Working Through Substitutions in a Minibinder Against a YtkA-like Domain

The target is the YtkA-like domain-containing protein from Herpetosiphon.

Target sequence: MLLAVSITACGDNQAVQVPAPVEKTVDGVTLKLTSESPLTPNTDQTWVINVSQNGQPVDNADVYLDIDMPSMPMGQNKPLAKGEGNGNYRAQGIYTMGGAWSVSVFAEFAGKEYQANFDFNVPE

Starting binder sequence: VRFREEYDEGYDPSEWEFVAGDVEIIARPTGRVFIQLRVNGRVYQFVYKLSERQLRRLLRLLRRLA

Every structure and binding outcome below is computed, not measured, and any of them may be mistaken.

Problem: Residue 6 of the binder lies in a loop near the start of the chain, and E6K swaps its negative charge for a positive one. Would you please tell me where the E6K variant stands relative to the working design in terms of predicted binding to the target?

Solution: Ahead of the working design, by prediction. Neither the old glutamate nor the new lysine keeps a lasting contact with the target, so the gain can't be traced to a new bond at this position. One possible inference is that the charge acts at longer range, since the target carries several acidic residues around the site, such as Asp62 and Glu108. The contacts neither prove nor exclude this. E6K is carried forward, and Lys6 is now part of the working design.

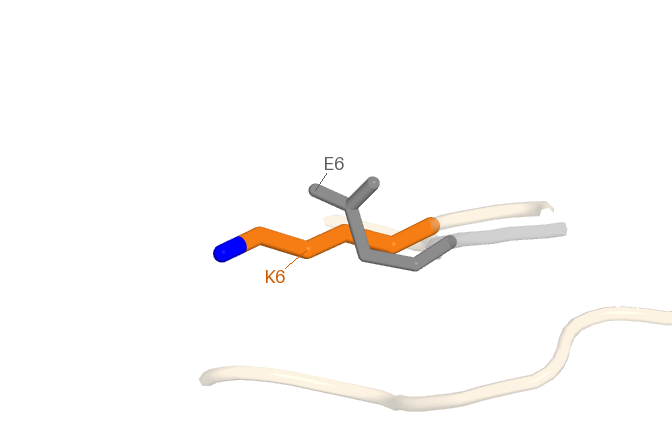
Close-up of E6K, with the old side chain in gray and the new one in orange; no target residue, which would be blue, is close enough to be drawn. In every panel, a dashed line is a polar contact in that particular model; the text follows the consensus of the predictions, so the two can differ.

Problem: Binder residue Glu15 sits in a loop and Arg28 on strand 3. One variant changes both, with E15K and R28M. Is the binder predicted to bind the target better with E15K and R28M?

Solution: No, far worse in the prediction. In the working design, Glu15 forms a salt bridge with the target's Lys82, while Arg28 forms one with Asp62 and also rests against Asp62 and Leu80. With both substitutions in, the model no longer settles on a reliable way of docking, so no new contacts can be read. A likely reason is charge: Lys15 would face another positive charge in Lys82, and Met28 has no charge to offer Asp62. The two changes arrive together, so their shares of the loss stay unknown. The working design keeps Glu15 and Arg28.

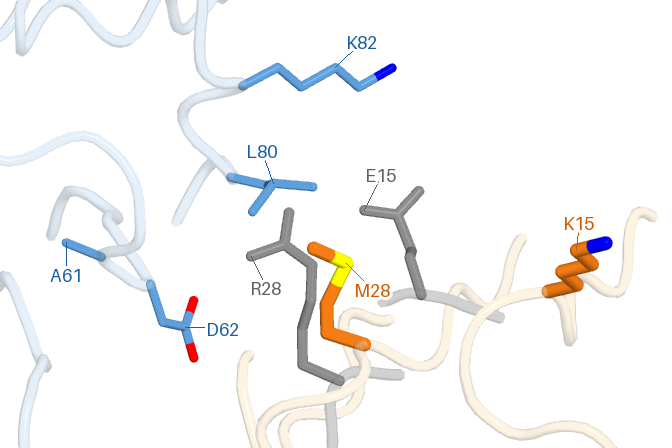
Close-up of E15K and R28M, with target residues Ala61, Asp62, Leu80 and Lys82.

Problem: Phe34 on strand 4 and Val47 on strand 5 both touch the target. A variant carries F34R and V47I. I'd be very thankful if you could tell me whether this variant is predicted to lose or gain affinity relative to the working design.

Solution: It loses affinity, according to the model, though the binder still docks. Phe34 lies against the target's Tyr64 and Leu80; Arg34 keeps only Leu80. Ile47 holds the same two neighbors as Val47, which are Tyr64 and Lys78. Elsewhere there is some give and take: binder residue Asp8 gains a salt bridge with Lys82, while Tyr44 loses its contact with Gln76 and Arg28 no longer rests against Asp62. The lost contact with Tyr64 suggests that a charged side chain replaces an aromatic one poorly here, but the pair doesn't isolate F34R. The working design is unchanged.

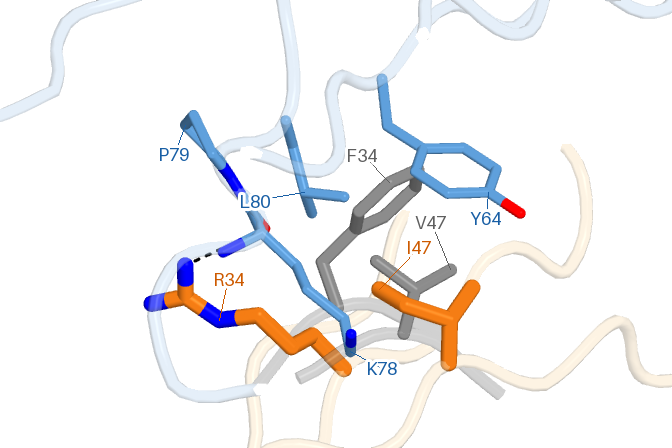
Close-up of F34R and V47I, with target residues Tyr64, Lys78, Pro79 and Leu80.

Problem: Lys49 is on strand 5 of the binder. K49D replaces its positive charge with a negative one. Is the predicted effect of K49D on affinity positive, negative, or null?

Solution: Negative, and strongly so, in the prediction. Lys49 makes a salt bridge with the target's Glu108. Asp49 would set a negative charge facing another negative charge, and the model finds no docking it can trust. Since K49D is the only change, the loss belongs to this substitution, and charge repulsion is the probable cause. Lys49 stays in the working design.

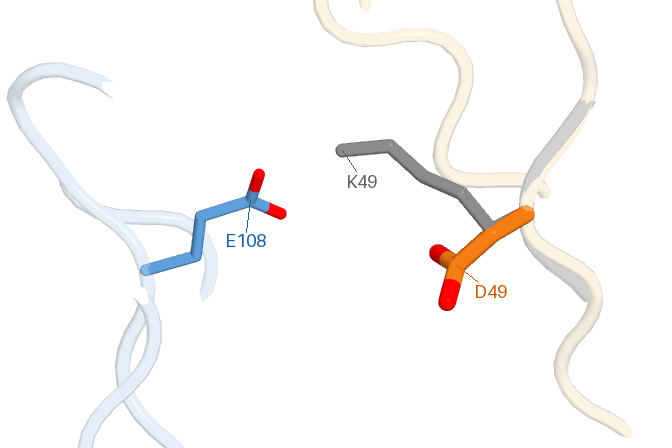
Close-up of K49D, the variant laid onto the earlier design's pose, with target residue Glu108.

Problem: Arg32 and Phe34 are both on strand 4. The next variant turns each into glutamate, with R32E and F34E. Where does it stand relative to the working design in predicted binding?

Solution: Far behind the working design, on the model's account. Arg32 lies along the target's Tyr64 and forms salt bridges with Glu108 and Glu113, and Phe34 covers Tyr64 and Leu80. After the double change, the predicted complex loses its defined arrangement. Glutamate at 32 would meet two acidic residues of like charge, and glutamate at 34 would bring a charge to a mostly nonpolar contact, so both changes plausibly hurt. How much each contributes can't be told from this variant. Both original residues are kept.

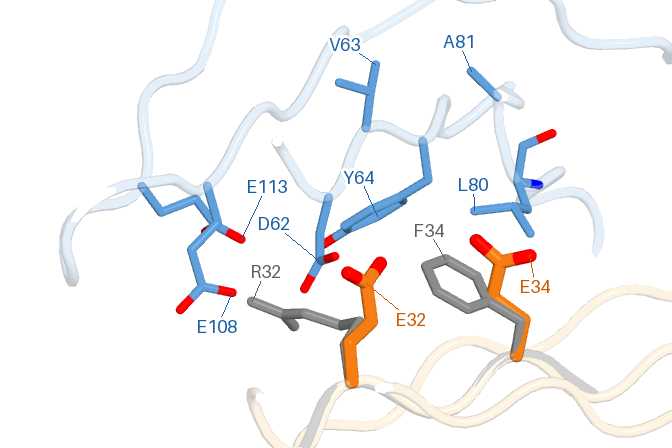
Close-up of R32E and F34E, the variant laid onto the earlier design's pose, with target residues Asp62, Val63, Tyr64, Leu80, Ala81, Glu108 and Glu113.

Problem: Gln45 is on strand 5, and its side chain is polar. Q45L puts a nonpolar side chain of similar size in its place. Does the model expect the binder to bind the target better with Q45L?

Solution: No, it expects much worse binding. The backbone of residue 45 shares hydrogen bonds with the backbone of the target's Gln76, Asn77 and Lys78, and the glutamine side chain touches Asn77, Lys78 and Pro79. With leucine, the docked arrangement can no longer be relied on. Leucine still has a backbone, so the missing piece is more likely the polar side chain, which suits the polar Asn77 and Lys78 beside it. Q45L is the sole change, so the predicted loss is its own. Gln45 remains.

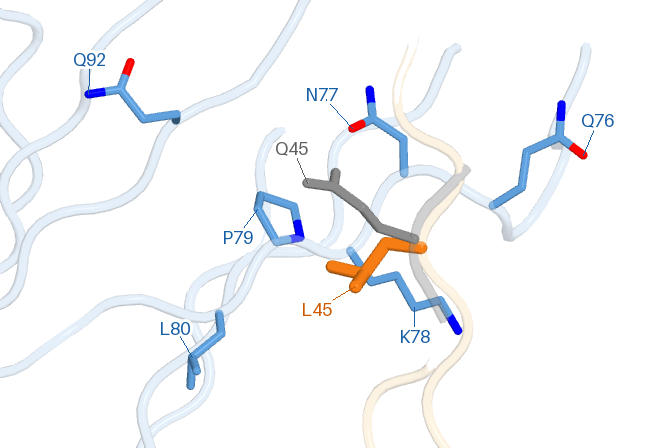
Close-up of Q45L, the variant laid onto the earlier design's pose, with target residues Gln76, Asn77, Lys78, Pro79, Leu80 and Gln92.

Problem: V47I returns, this time alone. It makes a nonpolar side chain on strand 5 slightly larger. Is the variant predicted to lose or gain affinity relative to the working design?

Solution: It loses a great deal of affinity in the prediction. Val47 sits against the target's Tyr64 and Lys78, and with Ile47 the model can't place the binder with confidence. This is puzzling, because the variant that paired V47I with F34R still docked, kept both of these contacts and fell less far. The added bulk may be unwelcome, but the contacts don't explain why the single change should fare worse than the pair. This result deserves extra caution. Val47 stays.

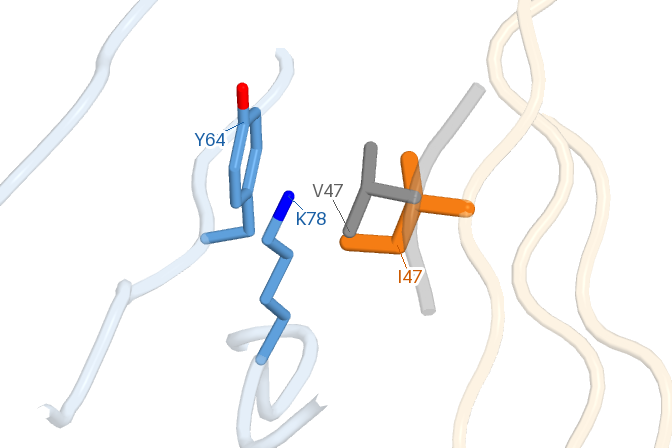
Close-up of V47I, with target residues Tyr64 and Lys78.

Problem: Phe46 is on strand 5. F46Y keeps the aromatic ring and adds a hydroxyl group. Is the predicted effect of F46Y on affinity positive, negative, or null?

Solution: Negative, by the model's estimate, though the docked arrangement survives. Phe46 rests against the target's Gln76, and Tyr46 does the same. The listed contacts therefore don't account for the drop. The only chemical difference is the hydroxyl, which makes the ring more polar and a little larger, and the model appears to count that against the variant. The working design keeps Phe46.

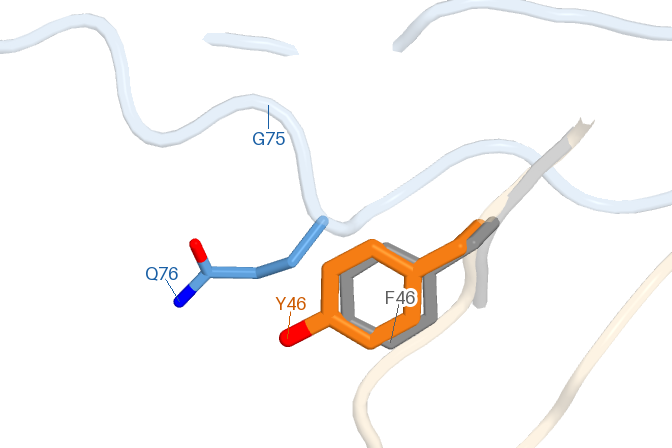
Close-up of F46Y, with target residues Gly75 and Gln76.

Problem: A variant combines E15M in the loop with R32I on strand 4, replacing two charged side chains with nonpolar ones. Would you please tell me where it stands relative to the working design in predicted binding?

Solution: Well behind the working design, the prediction says. Glu15 has its salt bridge with the target's Lys82, and Arg32 has its pair with Glu108 and Glu113 as well as its contact with Tyr64. Methionine and isoleucine can form no salt bridges, and the model loses its hold on the binding arrangement. Leaving charged target residues without partners is the probable cost, though the variant doesn't show which loss matters more. Glu15 and Arg32 are retained.

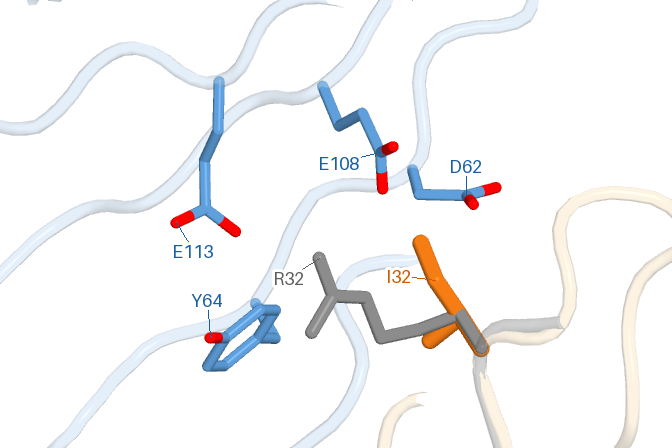
Close-up of R32I from the variant with E15M and R32I, laid onto the earlier design's pose, with target residues Asp62, Tyr64, Glu108 and Glu113.

Problem: Tyr44 and Lys49 are both on strand 5. Y44W enlarges an aromatic side chain, and K49R exchanges one positive charge for another. Is the binder predicted to bind better with Y44W and K49R together?

Solution: No, the model ranks it far worse. Tyr44 touches the target's Gln76, and Lys49 forms the salt bridge with Glu108. No dependable docking is predicted for the variant. Arginine could in principle still pair with Glu108, so loss of charge can't be the explanation at position 49. The larger tryptophan may fit badly beside Gln76, or the different shape of arginine may matter, but the pair can't separate these. Tyr44 and Lys49 stay.

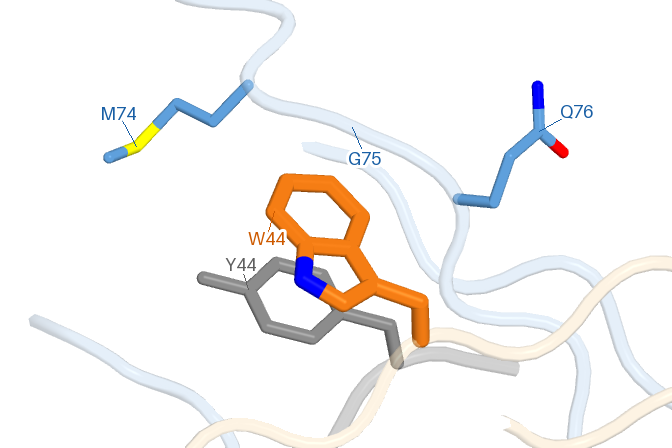
Close-up of Y44W from the variant with Y44W and K49R, with target residues Met74, Gly75 and Gln76.

Problem: Q45H replaces one polar side chain on strand 5 with another, and R57E reverses a charge on helix 1. Does the variant with both lose or gain affinity, as predicted, relative to the working design?

Solution: It gains affinity, in the model's view. His45 keeps everything Gln45 had: the backbone hydrogen bonds with the target's Gln76, Asn77 and Lys78, and the side-chain contacts with Asn77, Lys78 and Pro79. Position 57 has no lasting contact with the target before or after. The visible gain is at Arg32, which now also touches Asp62 and hydrogen-bonds to Tyr64. The contacts don't show how either substitution brings this about, so credit can't be assigned. Both His45 and Glu57 join Lys6 in the working design.

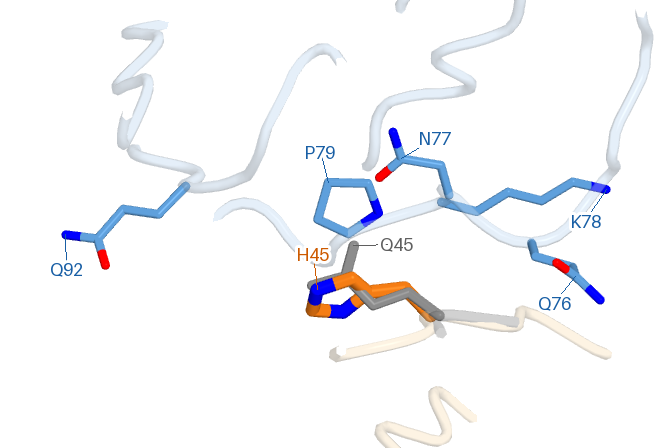
Close-up of Q45H from the variant with Q45H and R57E, with target residues Gln76, Asn77, Lys78, Pro79 and Gln92.

Problem: H45F makes position 45 aromatic and nonpolar, while K49S trades a long charged side chain for a short neutral one. Is the predicted effect of the two on affinity positive, negative, or null?

Solution: Negative, by a wide margin, in the prediction. His45 touches the target's Asn77, Lys78 and Pro79, and Lys49 holds Glu108 through its salt bridge. In the variant, the model can't fix the binder's position. Serine has no charge with which to answer Glu108, and phenylalanine lacks the polar character of histidine, so either change could do harm. The working design keeps His45 and Lys49.

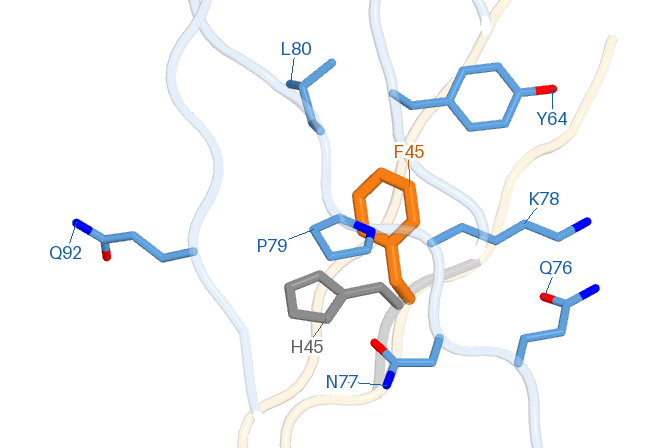
Close-up of H45F from the variant with H45F and K49S, with target residues Tyr64, Gln76, Asn77, Lys78, Pro79, Leu80 and Gln92.

Problem: Thr30 is in a loop, and Arg32 follows on strand 4. The variant with T30V and R32M makes both side chains nonpolar. Where does it stand relative to the working design in predicted binding?

Solution: Far behind it, as modelled. Thr30 hydrogen-bonds to the target's Asp62 and also lies near Glu108. Arg32 touches Asp62 and Tyr64, hydrogen-bonds to Tyr64, and forms salt bridges with Glu108 and Glu113. The variant has no docking the model trusts. Valine lacks the hydroxyl of threonine and methionine lacks the charge of arginine, so this acidic patch probably loses its polar partners. The separate costs are unknown. Thr30 and Arg32 are kept.

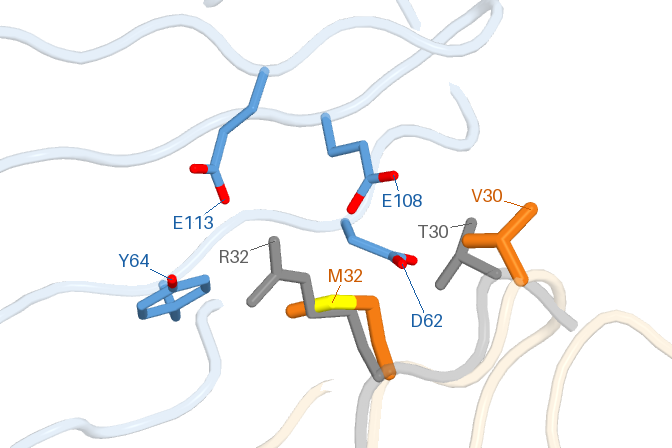
Close-up of T30V and R32M, the variant laid onto the earlier design's pose, with target residues Asp62, Tyr64, Glu108 and Glu113.

Problem: A variant changes two phenylalanines for other aromatic residues, with F34Y on strand 4 and F46W on strand 5. Is it predicted to bind the target better?

Solution: No, much worse, the model suggests. Phe34 lies against the target's Tyr64 and Leu80, and Phe46 against Gln76. Although both positions stay aromatic, the predicted docking falls apart. Tyrosine adds a polar group beside Leu80, and tryptophan adds bulk beside Gln76. Either could be the trouble, so it seems that an aromatic ring alone is not enough at both places. The two phenylalanines remain.

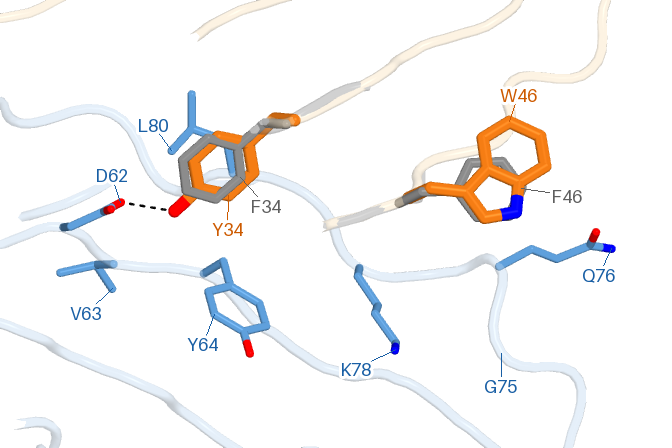
Close-up of F34Y and F46W, with target residues Asp62, Val63, Tyr64, Gly75, Gln76, Lys78 and Leu80.

Problem: On strand 5, H45I brings in a branched nonpolar side chain, and V47F brings in a large aromatic one. Does the variant with both lose or gain affinity, as predicted, relative to the working design?

Solution: It loses affinity heavily in the prediction. His45 serves the stretch from Gln76 to Pro79 on the target, and Val47 touches Tyr64 and Lys78. With both changed, no trustworthy arrangement emerges. Isoleucine gives up the polar character at 45, and phenylalanine is much larger than valine at 47. Both fit the losses seen earlier at these positions, but this variant can't divide the blame. His45 and Val47 stay in place.

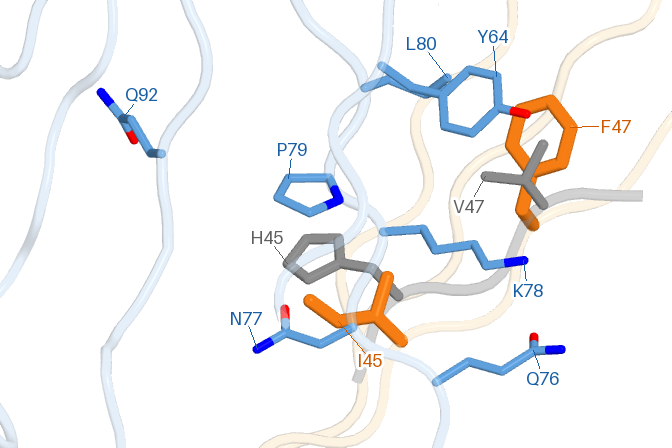
Close-up of H45I and V47F, with target residues Tyr64, Gln76, Asn77, Lys78, Pro79, Leu80 and Gln92.

Problem: F46K replaces the aromatic ring at position 46, on strand 5, with a flexible, positively charged side chain. Is the predicted effect on affinity positive, negative, or null?

Solution: Negative, and severely so, by prediction. Phe46 has one listed neighbor on the target, Gln76, yet with Lys46 the model can no longer dock the binder convincingly. The substitution acts alone, so the loss is its own. Gln76 is uncharged and offers lysine no salt bridge to make up for the missing ring, which is a reasonable explanation. Phe46 is kept.

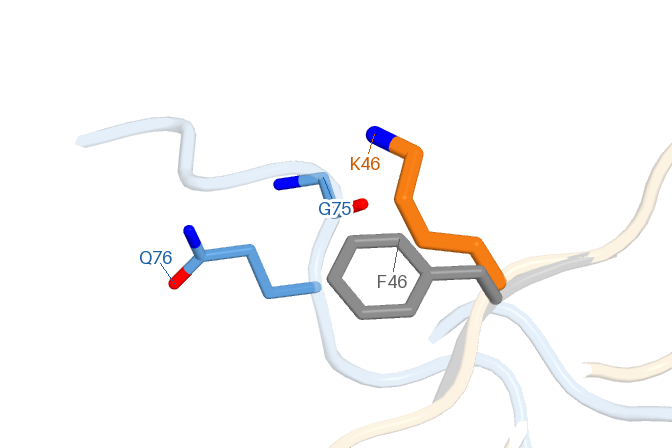
Close-up of F46K, the variant laid onto the earlier design's pose, with target residues Gly75 and Gln76.

Problem: T30M puts a longer nonpolar side chain in the loop, and K49Y puts an aromatic one on strand 5. Where does the variant with both stand relative to the working design in predicted binding?

Solution: A long way behind, in the model's judgment. Thr30 hydrogen-bonds to the target's Asp62, and Lys49 pairs with Glu108. Methionine can't make that hydrogen bond, and tyrosine brings no positive charge, so two acidic target residues probably lose partners. The model reports no reliable docking, and the two effects can't be told apart. The working design still has Thr30 and Lys49.

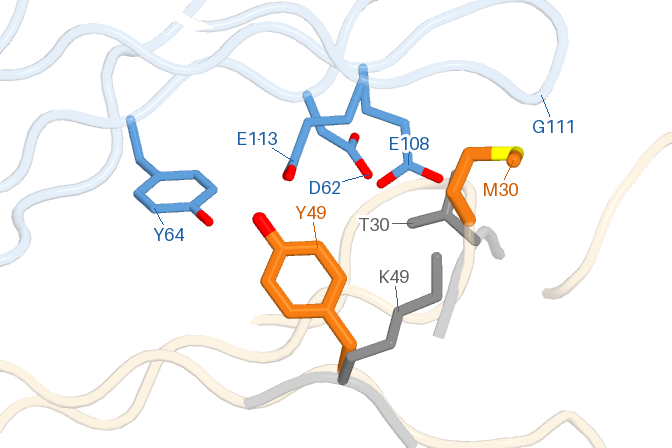
Close-up of T30M and K49Y, the variant laid onto the earlier design's pose, with target residues Asp62, Tyr64, Glu108, Gly111 and Glu113.

Problem: E9N and S14P fall in the loop that leads to Glu15. The first removes a negative charge, and the second brings in proline. Is the binder predicted to bind the target better with both?

Solution: Yes, far better, according to the prediction. Neither position has a lasting contact with the target before or after. The change shows at Tyr11, which lies between them: its backbone now shares hydrogen bonds with the backbone of the target's Asn60, and it touches Gly83 and Glu84. Thr30 gives up its side contact with Asp62. The new Tyr11 contacts plausibly account for much of the gain, but how the substitutions produce them, and which matters more, remains open. Asn9 and Pro14 are carried forward.

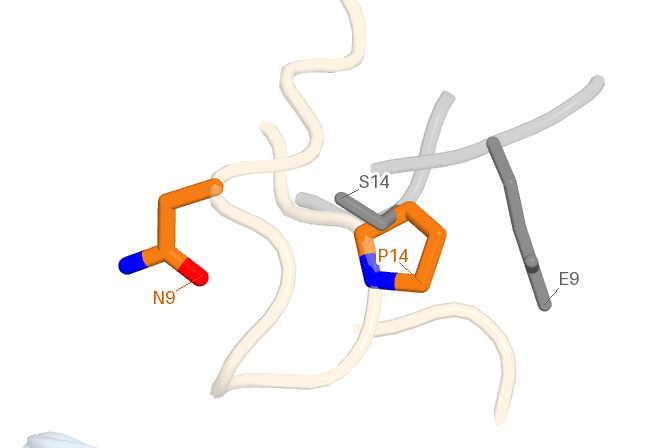
Close-up of E9N and S14P, with the old binder laid onto the new pose; no target residue is close enough to be drawn.

The best design overall is this last one, which carries E6K, E9N, S14P, Q45H and R57E and is predicted to bind far better than the starting binder.

Best binder sequence: VRFREKYDNGYDPPEWEFVAGDVEIIARPTGRVFIQLRVNGRVYHFVYKLSERQLRELLRLLRRLA

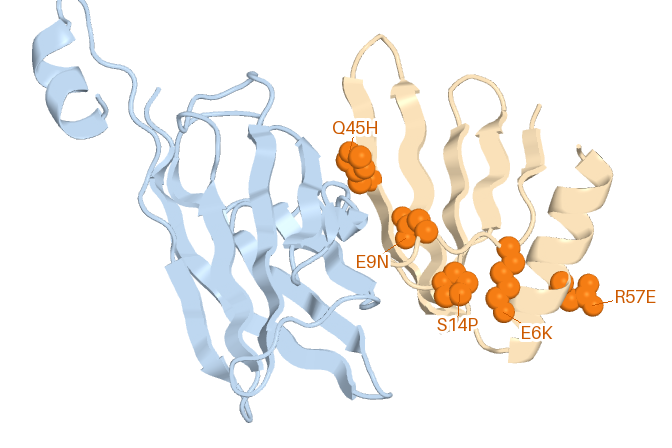
The whole final complex, with the target in pale blue, the binder in pale orange, and the side chains that differ from the start shown as orange spheres.

What does this target want from a binder? The predictions favor positive charge facing its acidic patch. Lys49 answers Glu108, Arg32 answers Glu108 and Glu113, and Arg28 answers Asp62. Reversing the charge at 49 is clearly costly by itself; the evidence at 28 and 32 comes only from paired changes. Even arginine at 49 fails when it arrives with Y44W, so lysine is the safer choice. Glu15 offers the opposite charge to Lys82, and Thr30 a hydrogen bond to Asp62. Both look worth keeping, though neither is tested alone.

Along strand 5, the predictions favor a polar side chain at 45, where histidine and glutamine both work and leucine fails by itself. They favor phenylalanine at 46, since tyrosine and lysine each do worse alone, and valine at 47, with some doubt because isoleucine gives uneven results. Phenylalanine at 34 suits Tyr64 and Leu80, and Tyr44 suits Gln76, but again only paired variants speak to these.

The things to avoid are negative charge near Glu108, nonpolar replacements for the charged and polar residues, and extra bulk on strand 5. The largest predicted gain comes with changes in the loop around Tyr11, at positions that don't touch the target themselves. Residues beside an interface can therefore be worth varying while the contact residues are left alone.